User: How does a small protein grip a helical surface where exposed aromatic and aliphatic side chains alternate with amides and charges? It has to cover the greasy parts without leaving polar groups buried and unpaired. The target is a Radical SAM protein from Bacillales, possibly just one domain, and the binder is a 93-residue minibinder.

Target: MEDVFILDKRLGIAVPVLDGEWEEYPQEERQEILFTWEKIRGGIPDRISELETQINRRQDQLADEENFELSCKLNSEIADLASIINDLWLWYRANQEIGGKLHR

Starting binder: MSDDDDLSPEERLERLVERLAEVYRGGDRREIEEIFEEIVEVGRDRPDLRLLLRMVRRILRMLRDPDVDPRVIEITIKSFVQLFAKYIRKQRQ

The two are predicted to dock like this:
């Protein structure tokens, strides 16, 4: 079961990485995967809140930073954090798609 | 783009960013995208704008991606407006 979930350091959560097709997994194992994912998914809002705090801190730093190159770096970091939040929301909404029915 | 005026590129960019600051909260998404596209056009041949344009292009990619939450786009535009204000102050010194 732990072999299915791999920590994504950028996102700060473990995400499922299947070795093979979802339908090839035994039904009991599929149920365990879904249960584990629901526990991880439940922590996504707290992770997003933490990232929002990091954005706010950098916005405050940007307001006071006088060096333009460092200001550009702070803005890039804000954009990176916002991208992480967006990807976490996509995972949060993807609950029904883990079962190998992922199509967009 | 020319608006019948003899505005410098910096003056055109300032006007565009002022318009952006007015509309990015709840404004028409197409209008916002067109403003950023014009910023790229005005600045594409300016080496001193390279860092700003990298950020503008990132925002354009977000605007064009249907999976990107509007709140995320708003955060990024807000910080870009702040950054551009710093650029303009630097140019006036």
């Amino acid at each position: 079961m732990e072999d299915v979930f791999i920590l994504d350091k950028r996102l700060g959560i473990a995400v499922p990485v299947l070795d093979g097709e979802w339908e090839e997994y035994p039904q009991e194992e599929r149920q365990e995967i879904l249960f584990t994912w629901e526990k991880i998914r439940g922590g996504i809002p707290d992770r997003i809140s933490e990232l929002e705090t990091q954005i706010n801190r950098r916005q405050d730093q940007l307001a006071d930073e006088e060096n333009f190159e460092l200001s550009c770096k702070l803005n890039s970091e804000i954009a990176d954090l916002a991208s992480i939040i967006n990807d976490l929301w996509l995972w949060y909404r993807a609950n029904q798609e883990i079962g190998g029915k992922l199509h967009r | 783009m020319s608006d019948d005026d003899d505005l410098s590129p910096e003056e055109r960019l300032e006007r565009l960013v002022e318009r952006l600051a007015e509309v990015y909260r709840g404004g028409d998404r197409r209008e916002i995208e067109e403003i950023f596209e014009e910023i790229v056009e005005v600045g594409r041949d300016r080496p001193d704008l390279r860092l700003l344009l990298r950020m503008v292009r990132r925002i354009l990619r977000m605007l064009r991606d249907p999976d990107v939450d509007p709140r995320v786009i708003e955060i990024t535009i807000k910080s870009f407006v702040q950054l551009f204000a710093k650029y303009i102050r630097k140019q006036r010194q």

Model: The binder starts with helix 3, helix 4 and the loop between them against that surface. Every structure and binding outcome here is computed, with nothing measured. Each round is compared with the baseline, the best design so far.

User: The first round changes L to E at position 52 and R to A at position 58. What happens?

Model: Binder L52 has no steady contact, while R58 forms a salt bridge with target D80 and hydrogen bonds to the backbone of target A79. The variant is a poorer predicted binder, with no reliable placement. Losing the arginine's bonds may matter, but so may the new glutamate.

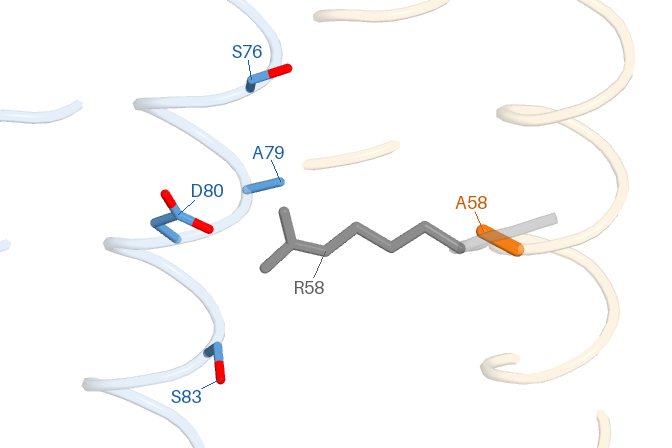
R to A at position 58 near target A79 and D80, with the old side chain gray, the new one orange and target residues blue. Dashes in these pictures mark polar contacts in a single prediction; the text follows the consensus of the predictions, so the two can differ.

User: What about K to I at position 90?

Model: Binder K90 rests against target F68. Predicted binding is about the same, so the baseline stays. Isoleucine touches the same ring, suggesting that either side chain's hydrocarbon can serve.

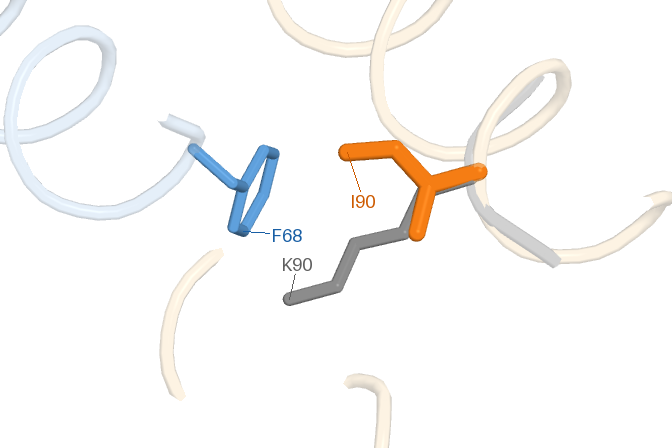
K to I at position 90, beside target F68.

User: And R to V at position 58 with L to A at position 83?

Model: Binder R58 reaches target A79 and D80, and L83 nestles among target F68, S71, C72 and N75. This pair makes a far poorer predicted binder. No convincing complex emerges. Alanine probably leaves a gap, though its effect cannot be separated from losing the arginine.

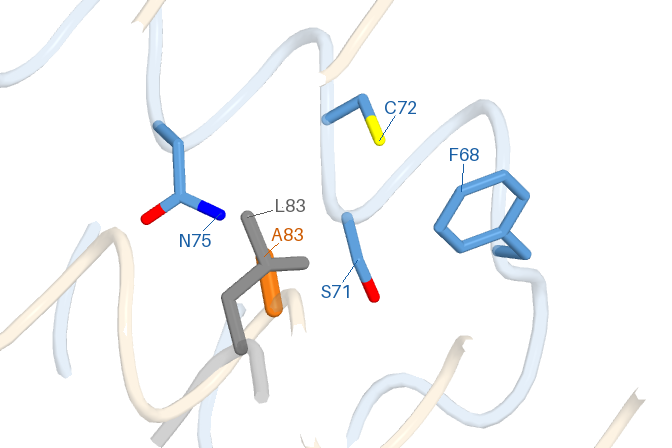
L to A at position 83, among target F68, S71, C72 and N75.

User: How about S to N at position 79 and K to Y at position 86?

Model: Binder S79 hydrogen bonds to target N75 and touches I78, while the lysine bonds to the target backbone at L62 and E65. The result is a much poorer predicted binder whose placement is uncertain. Either bulkier side chain might crowd the interface.

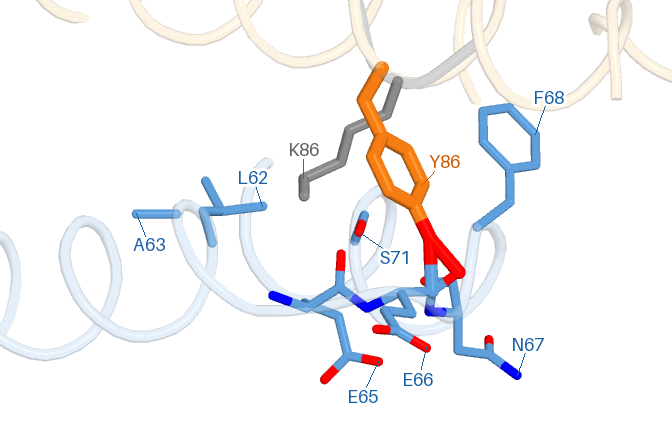
K to Y at position 86, near target L62, E65 and S71.

User: What does L to W at position 83 do?

Model: The leucine contacts target F68, S71, C72 and N75. Tryptophan gives a better predicted binder and joins the baseline. It meets the same residues, and its broad ring plausibly covers them more fully. Elsewhere, binder L51 shifts from target C72 to F68, binder D69 gains target W89, and binder I75 gains target I55. Binder M55 loses its contact and R58 its backbone hydrogen bond.

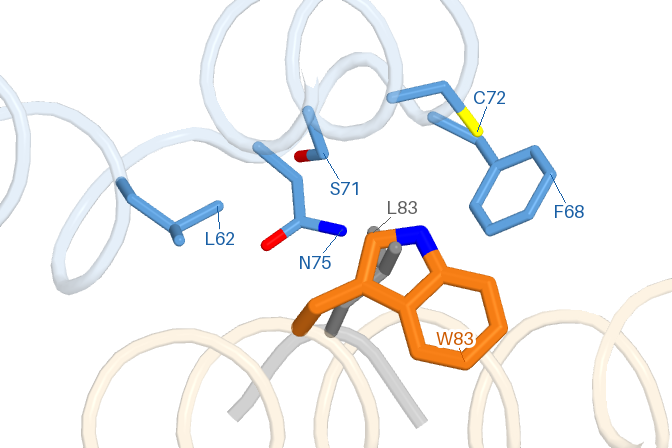
L to W at position 83, with target F68, S71, C72 and N75.

User: Next, R to I at position 58?

Model: Binder R58 now only grazes target N75 and A79. The variant is a far poorer predicted binder and has no dependable pose. Such faint contacts do not explain so large a loss.

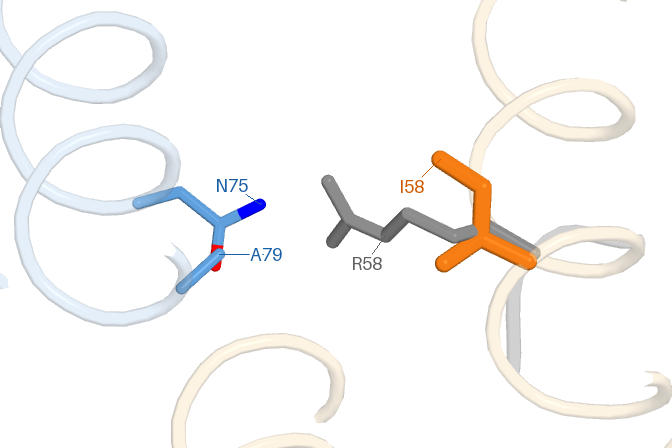
R to I at position 58, overlaid on the earlier pose near target N75 and A79.

User: What of D to N at position 69 with V to L at position 72?

Model: Binder D69 pairs with target R93, touches W89 and bonds through its backbone to N86. The valine lies against target A82, I85 and N86. Together the changes yield a poorer predicted binder. Asparagine keeps only the backbone bond, and leucine loses target A82. The missing charge or the altered fit could be responsible.

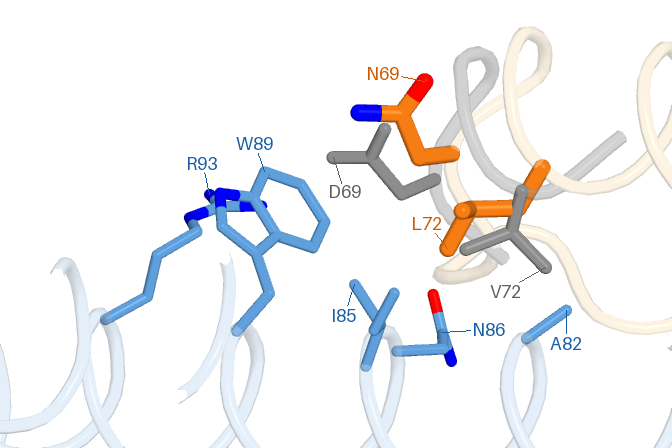
D to N at position 69 and V to L at position 72, with target A82, N86, W89 and R93.

User: And L to V at position 51?

Model: Binder L51 leans on target F68. With valine, the design is a poorer predicted binder. It touches target F68 and C72, but binder D69 loses target W89 and binder K86 loses target S71, so the shorter side chain may shift how the binder sits.

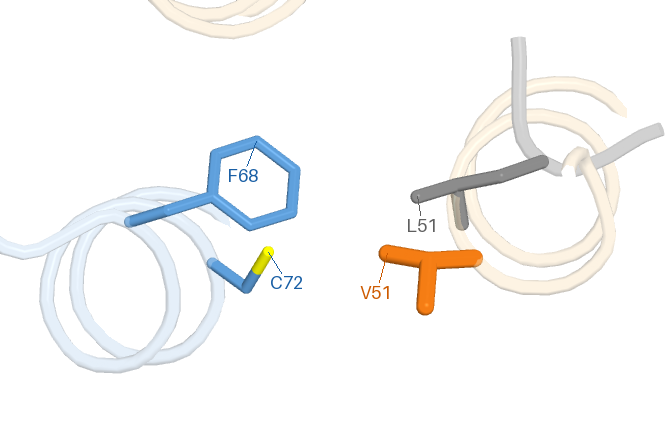
L to V at position 51, beside target F68 and C72.

User: What follows from D to R at position 67 and Y to E at position 87?

Model: The aspartate touches target L90, and the tyrosine target F68. A far poorer predicted binder results, without a trustworthy pose. Putting a carboxylate beside a hydrophobic ring is a plausible cost, although this round does not isolate it.

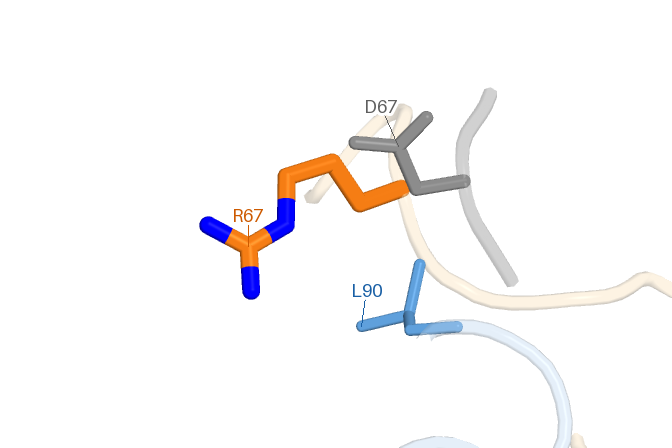
D to R at position 67, near target L90.

User: How do R to E at position 58 and K to R at position 86 fare?

Model: Binder R58 brushes target N75 and A79, while binder K86 now bonds to the target backbone at A63 and E65 and touches S71. This is a much poorer predicted binder that cannot be placed confidently. Glutamate might repel target D80, or arginine's larger head might fit badly.

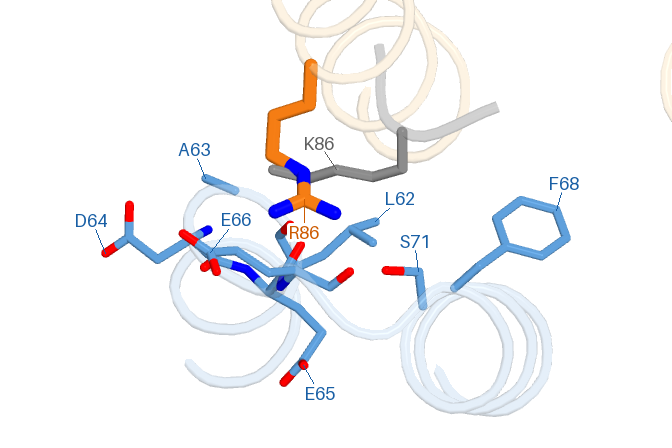
K to R at position 86, overlaid on the earlier pose near target A63, E65 and S71.

User: What about K to W at position 86?

Model: The lysine has those same contacts with target A63, E65 and S71. Tryptophan makes a far poorer predicted binder. No clear binding arrangement appears, perhaps because the rigid ring lacks room beside the target's loop.

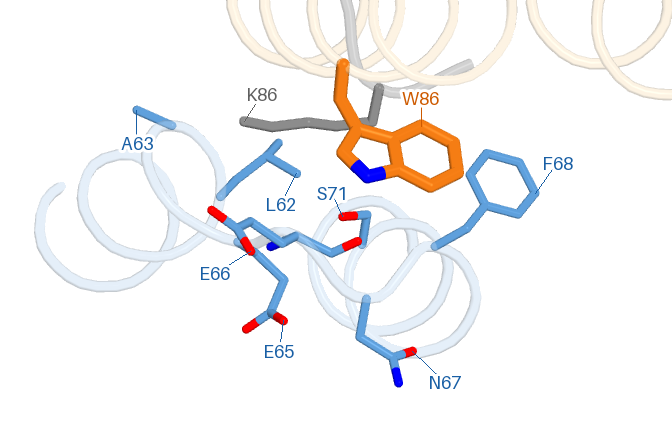
K to W at position 86, overlaid on the earlier pose near target A63, E65, F68 and S71.

User: And K to V at position 86?

Model: Again the lysine bonds to target A63 and E65 and touches S71. The variant is a far better predicted binder and becomes the baseline. Valine sits against target F68 and S71. Binder Q82 gains contact with target A63 and a bond to the Q59 backbone, and the backbone of binder D67 bonds to target N86. A compact hydrophobic residue probably lets the helix settle, outweighing the lysine's lost bonds.

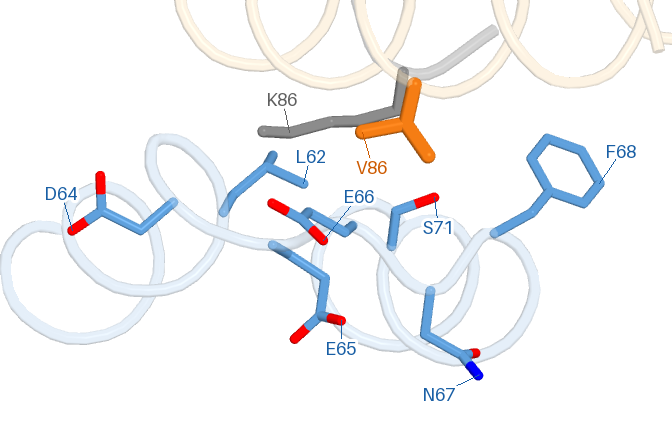
K to V at position 86, with target E65, F68 and S71.

User: What does D to R at position 67 do alone?

Model: Binder D67 touches target L90 and has that backbone bond to N86. The design is neither a better nor a poorer predicted binder to any clear degree, so aspartate stays. Arginine loses the L90 contact but keeps the bond, which needs no particular side chain. This points toward Y to E at position 87 in the earlier pair, though the baseline has since changed.

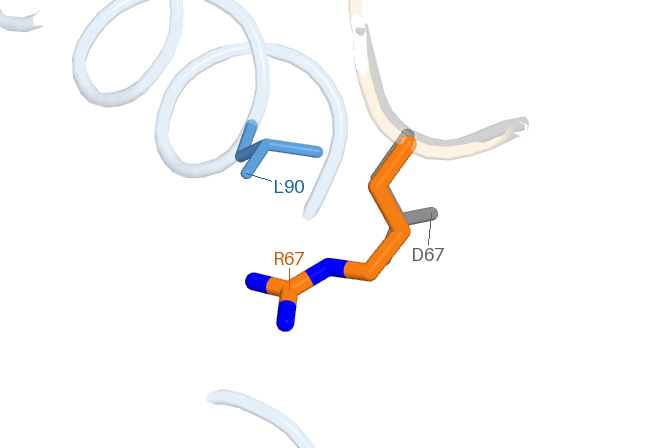
D to R at position 67, beside target L90.

User: Next, V to L at position 68 with W to F at position 83?

Model: Binder V68 scarcely meets target N86, and the tryptophan covers target F68, S71, C72 and N75. The outcome is a far poorer predicted binder with no settled pose. The smaller ring may cover less, or the leucine may disturb the binder's loop.

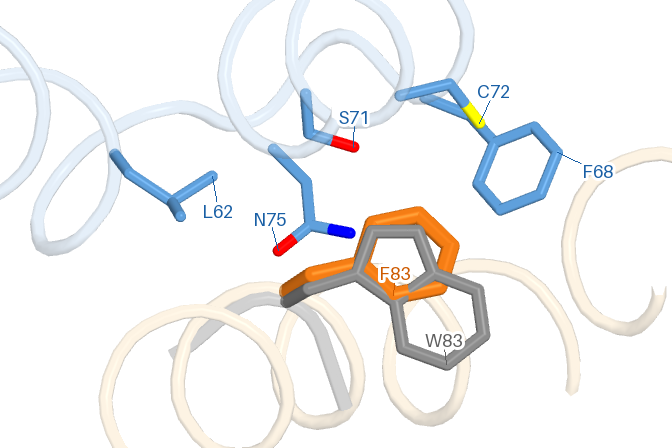
W to F at position 83, among target F68, S71, C72 and N75.

User: And V to M at position 68 with K to E at position 78?

Model: The valine skims target N86, and the lysine lies against target Q59. This too is a much poorer predicted binder, lacking a reliable placement. Both this round and the previous one enlarge binder residue 68, which hints at a constrained loop, but the charge reversal could equally be the cause.

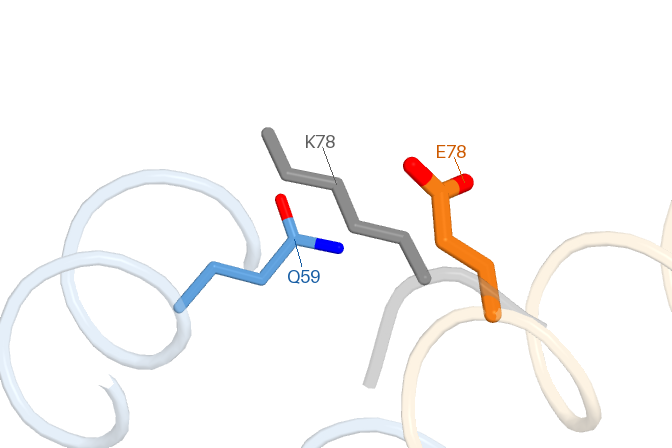
K to E at position 78, near target Q59.

User: What about D to F at position 69 and R to Q at position 71?

Model: Binder D69 contacts target N86 and W89 and forms a salt bridge with R93, while binder R71 hardly reaches target E52. The pair produces a better predicted binder, and both changes enter the baseline. Phenylalanine keeps the backbone bond to target N86 and spreads over W89, L90 and R93. Glutamine hydrogen bonds to target E52 and W89, and binder D67 takes over the salt bridge. Added hydrophobic cover and new polar bonds may both contribute.

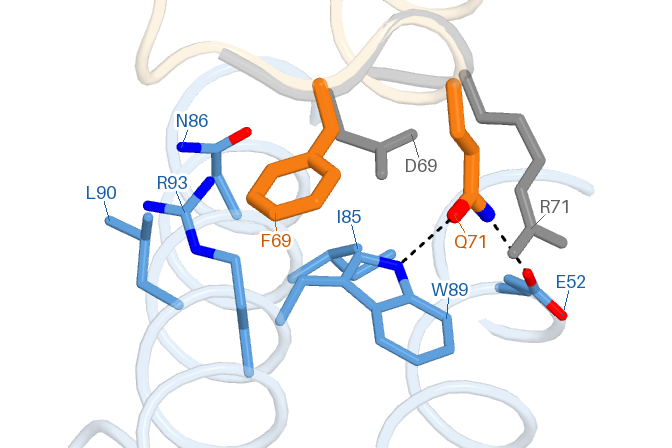
D to F at position 69 and R to Q at position 71, with target E52, W89, L90 and R93.

User: How about D to E at position 67 and Q to V at position 82?

Model: Binder D67 engages target N86, L90 and R93. Binder Q82 bonds to the backbone of target Q59 and touches Q59, L62 and A63. These changes leave a poorer predicted binder. Glutamate retains only the backbone bond to target N86, and valine loses target Q59, as does the backbone of binder I75. Lost polar pairing at either site is a likely cost.

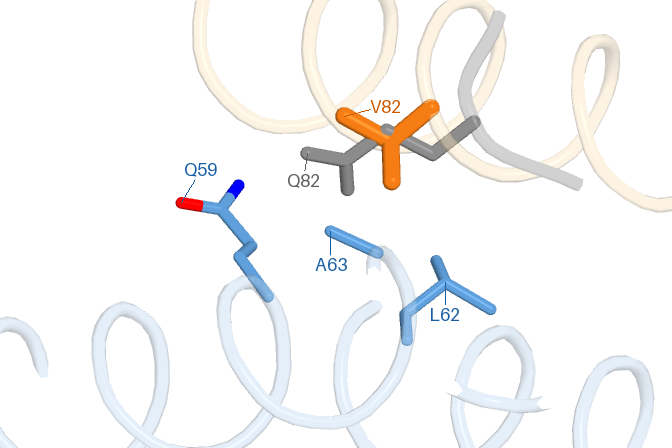
Q to V at position 82, with target Q59, L62 and A63.

User: What comes of Q to I at position 71 and I to L at position 75?

Model: The glutamine bonds to target E52 and W89, while binder I75 meets target I55 and Q59. The variant is a poorer predicted binder. Leucine preserves the contacts at position 75, but isoleucine at 71 cannot make side-chain hydrogen bonds and only grazes its partners, making it the likelier cause.

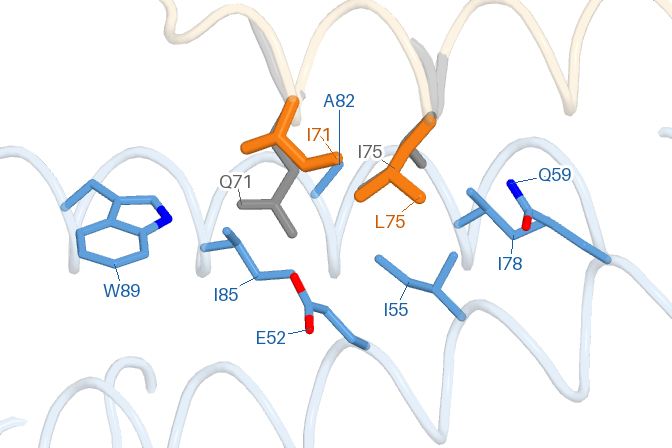
Q to I at position 71 and I to L at position 75, with target E52, I55, Q59 and W89.

User: And V to Y at position 86?

Model: Binder V86 fits against target F68 and S71. With tyrosine, the design is a far poorer predicted binder. The side chain instead lies on target E65 and bonds to its backbone, while binder Q82 loses target Q59 and A63. As with tryptophan here, bulk seems to keep the helix from seating.

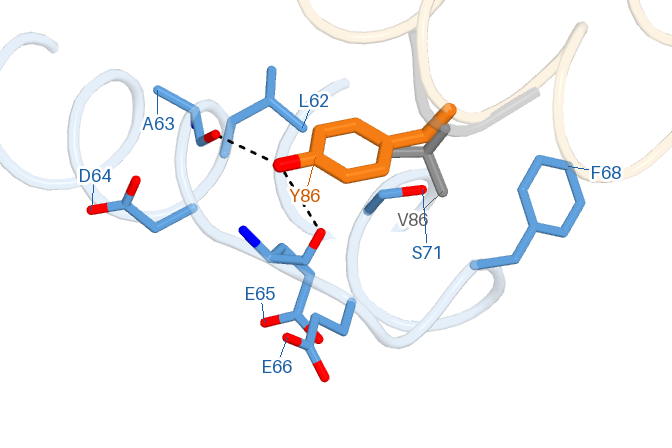
V to Y at position 86, near target A63, E65, F68 and S71.

User: Which design comes out best overall?

Model: It carries L to W at position 83, K to V at position 86, D to F at position 69 and R to Q at position 71. It is a far better predicted binder than the start, with a confidently modelled interface.

Final binder: MSDDDDLSPEERLERLVERLAEVYRGGDRREIEEIFEEIVEVGRDRPDLRLLLRMVRRILRMLRDPDVFPQVIEITIKSFVQWFAVYIRKQRQ

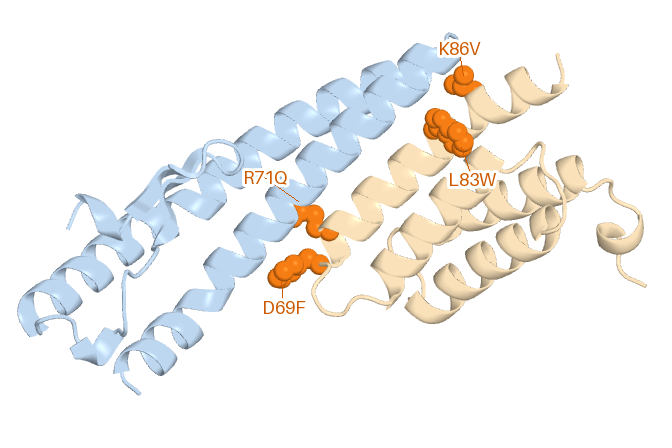
The whole final complex, with the target pale blue, the binder pale orange and side chains that differ from the start as orange spheres.

User: So what does this target want from a binder?

Model: The predictions favor hydrophobic cover around target F68, sized to each binder position: a broad tryptophan at 83 and a compact valine at 86, the two gains shown by single changes. Binder L51 and Y87 complete the patch, and position 90 accepts lysine or isoleucine.

Near target W89, they favor an aromatic at binder position 69 together with a hydrogen-bonding glutamine at 71, while binder D67 pairs with target R93 and the loop backbone bonds to target N86. Between the patches, binder V72 and I75 supply aliphatic contact, and binder K78, S79 and Q82 meet target Q59. Support for these positions comes mostly from paired changes and is less certain.

The predictions argue against large aromatics at binder position 86, valine at 51 and isoleucine in place of R58, however faint that arginine's contacts look. More tentatively, they disfavor enlarging residue 68, placing acids at 78 or 87, and replacing the glutamines at 71 and 82 with side chains that cannot hydrogen bond.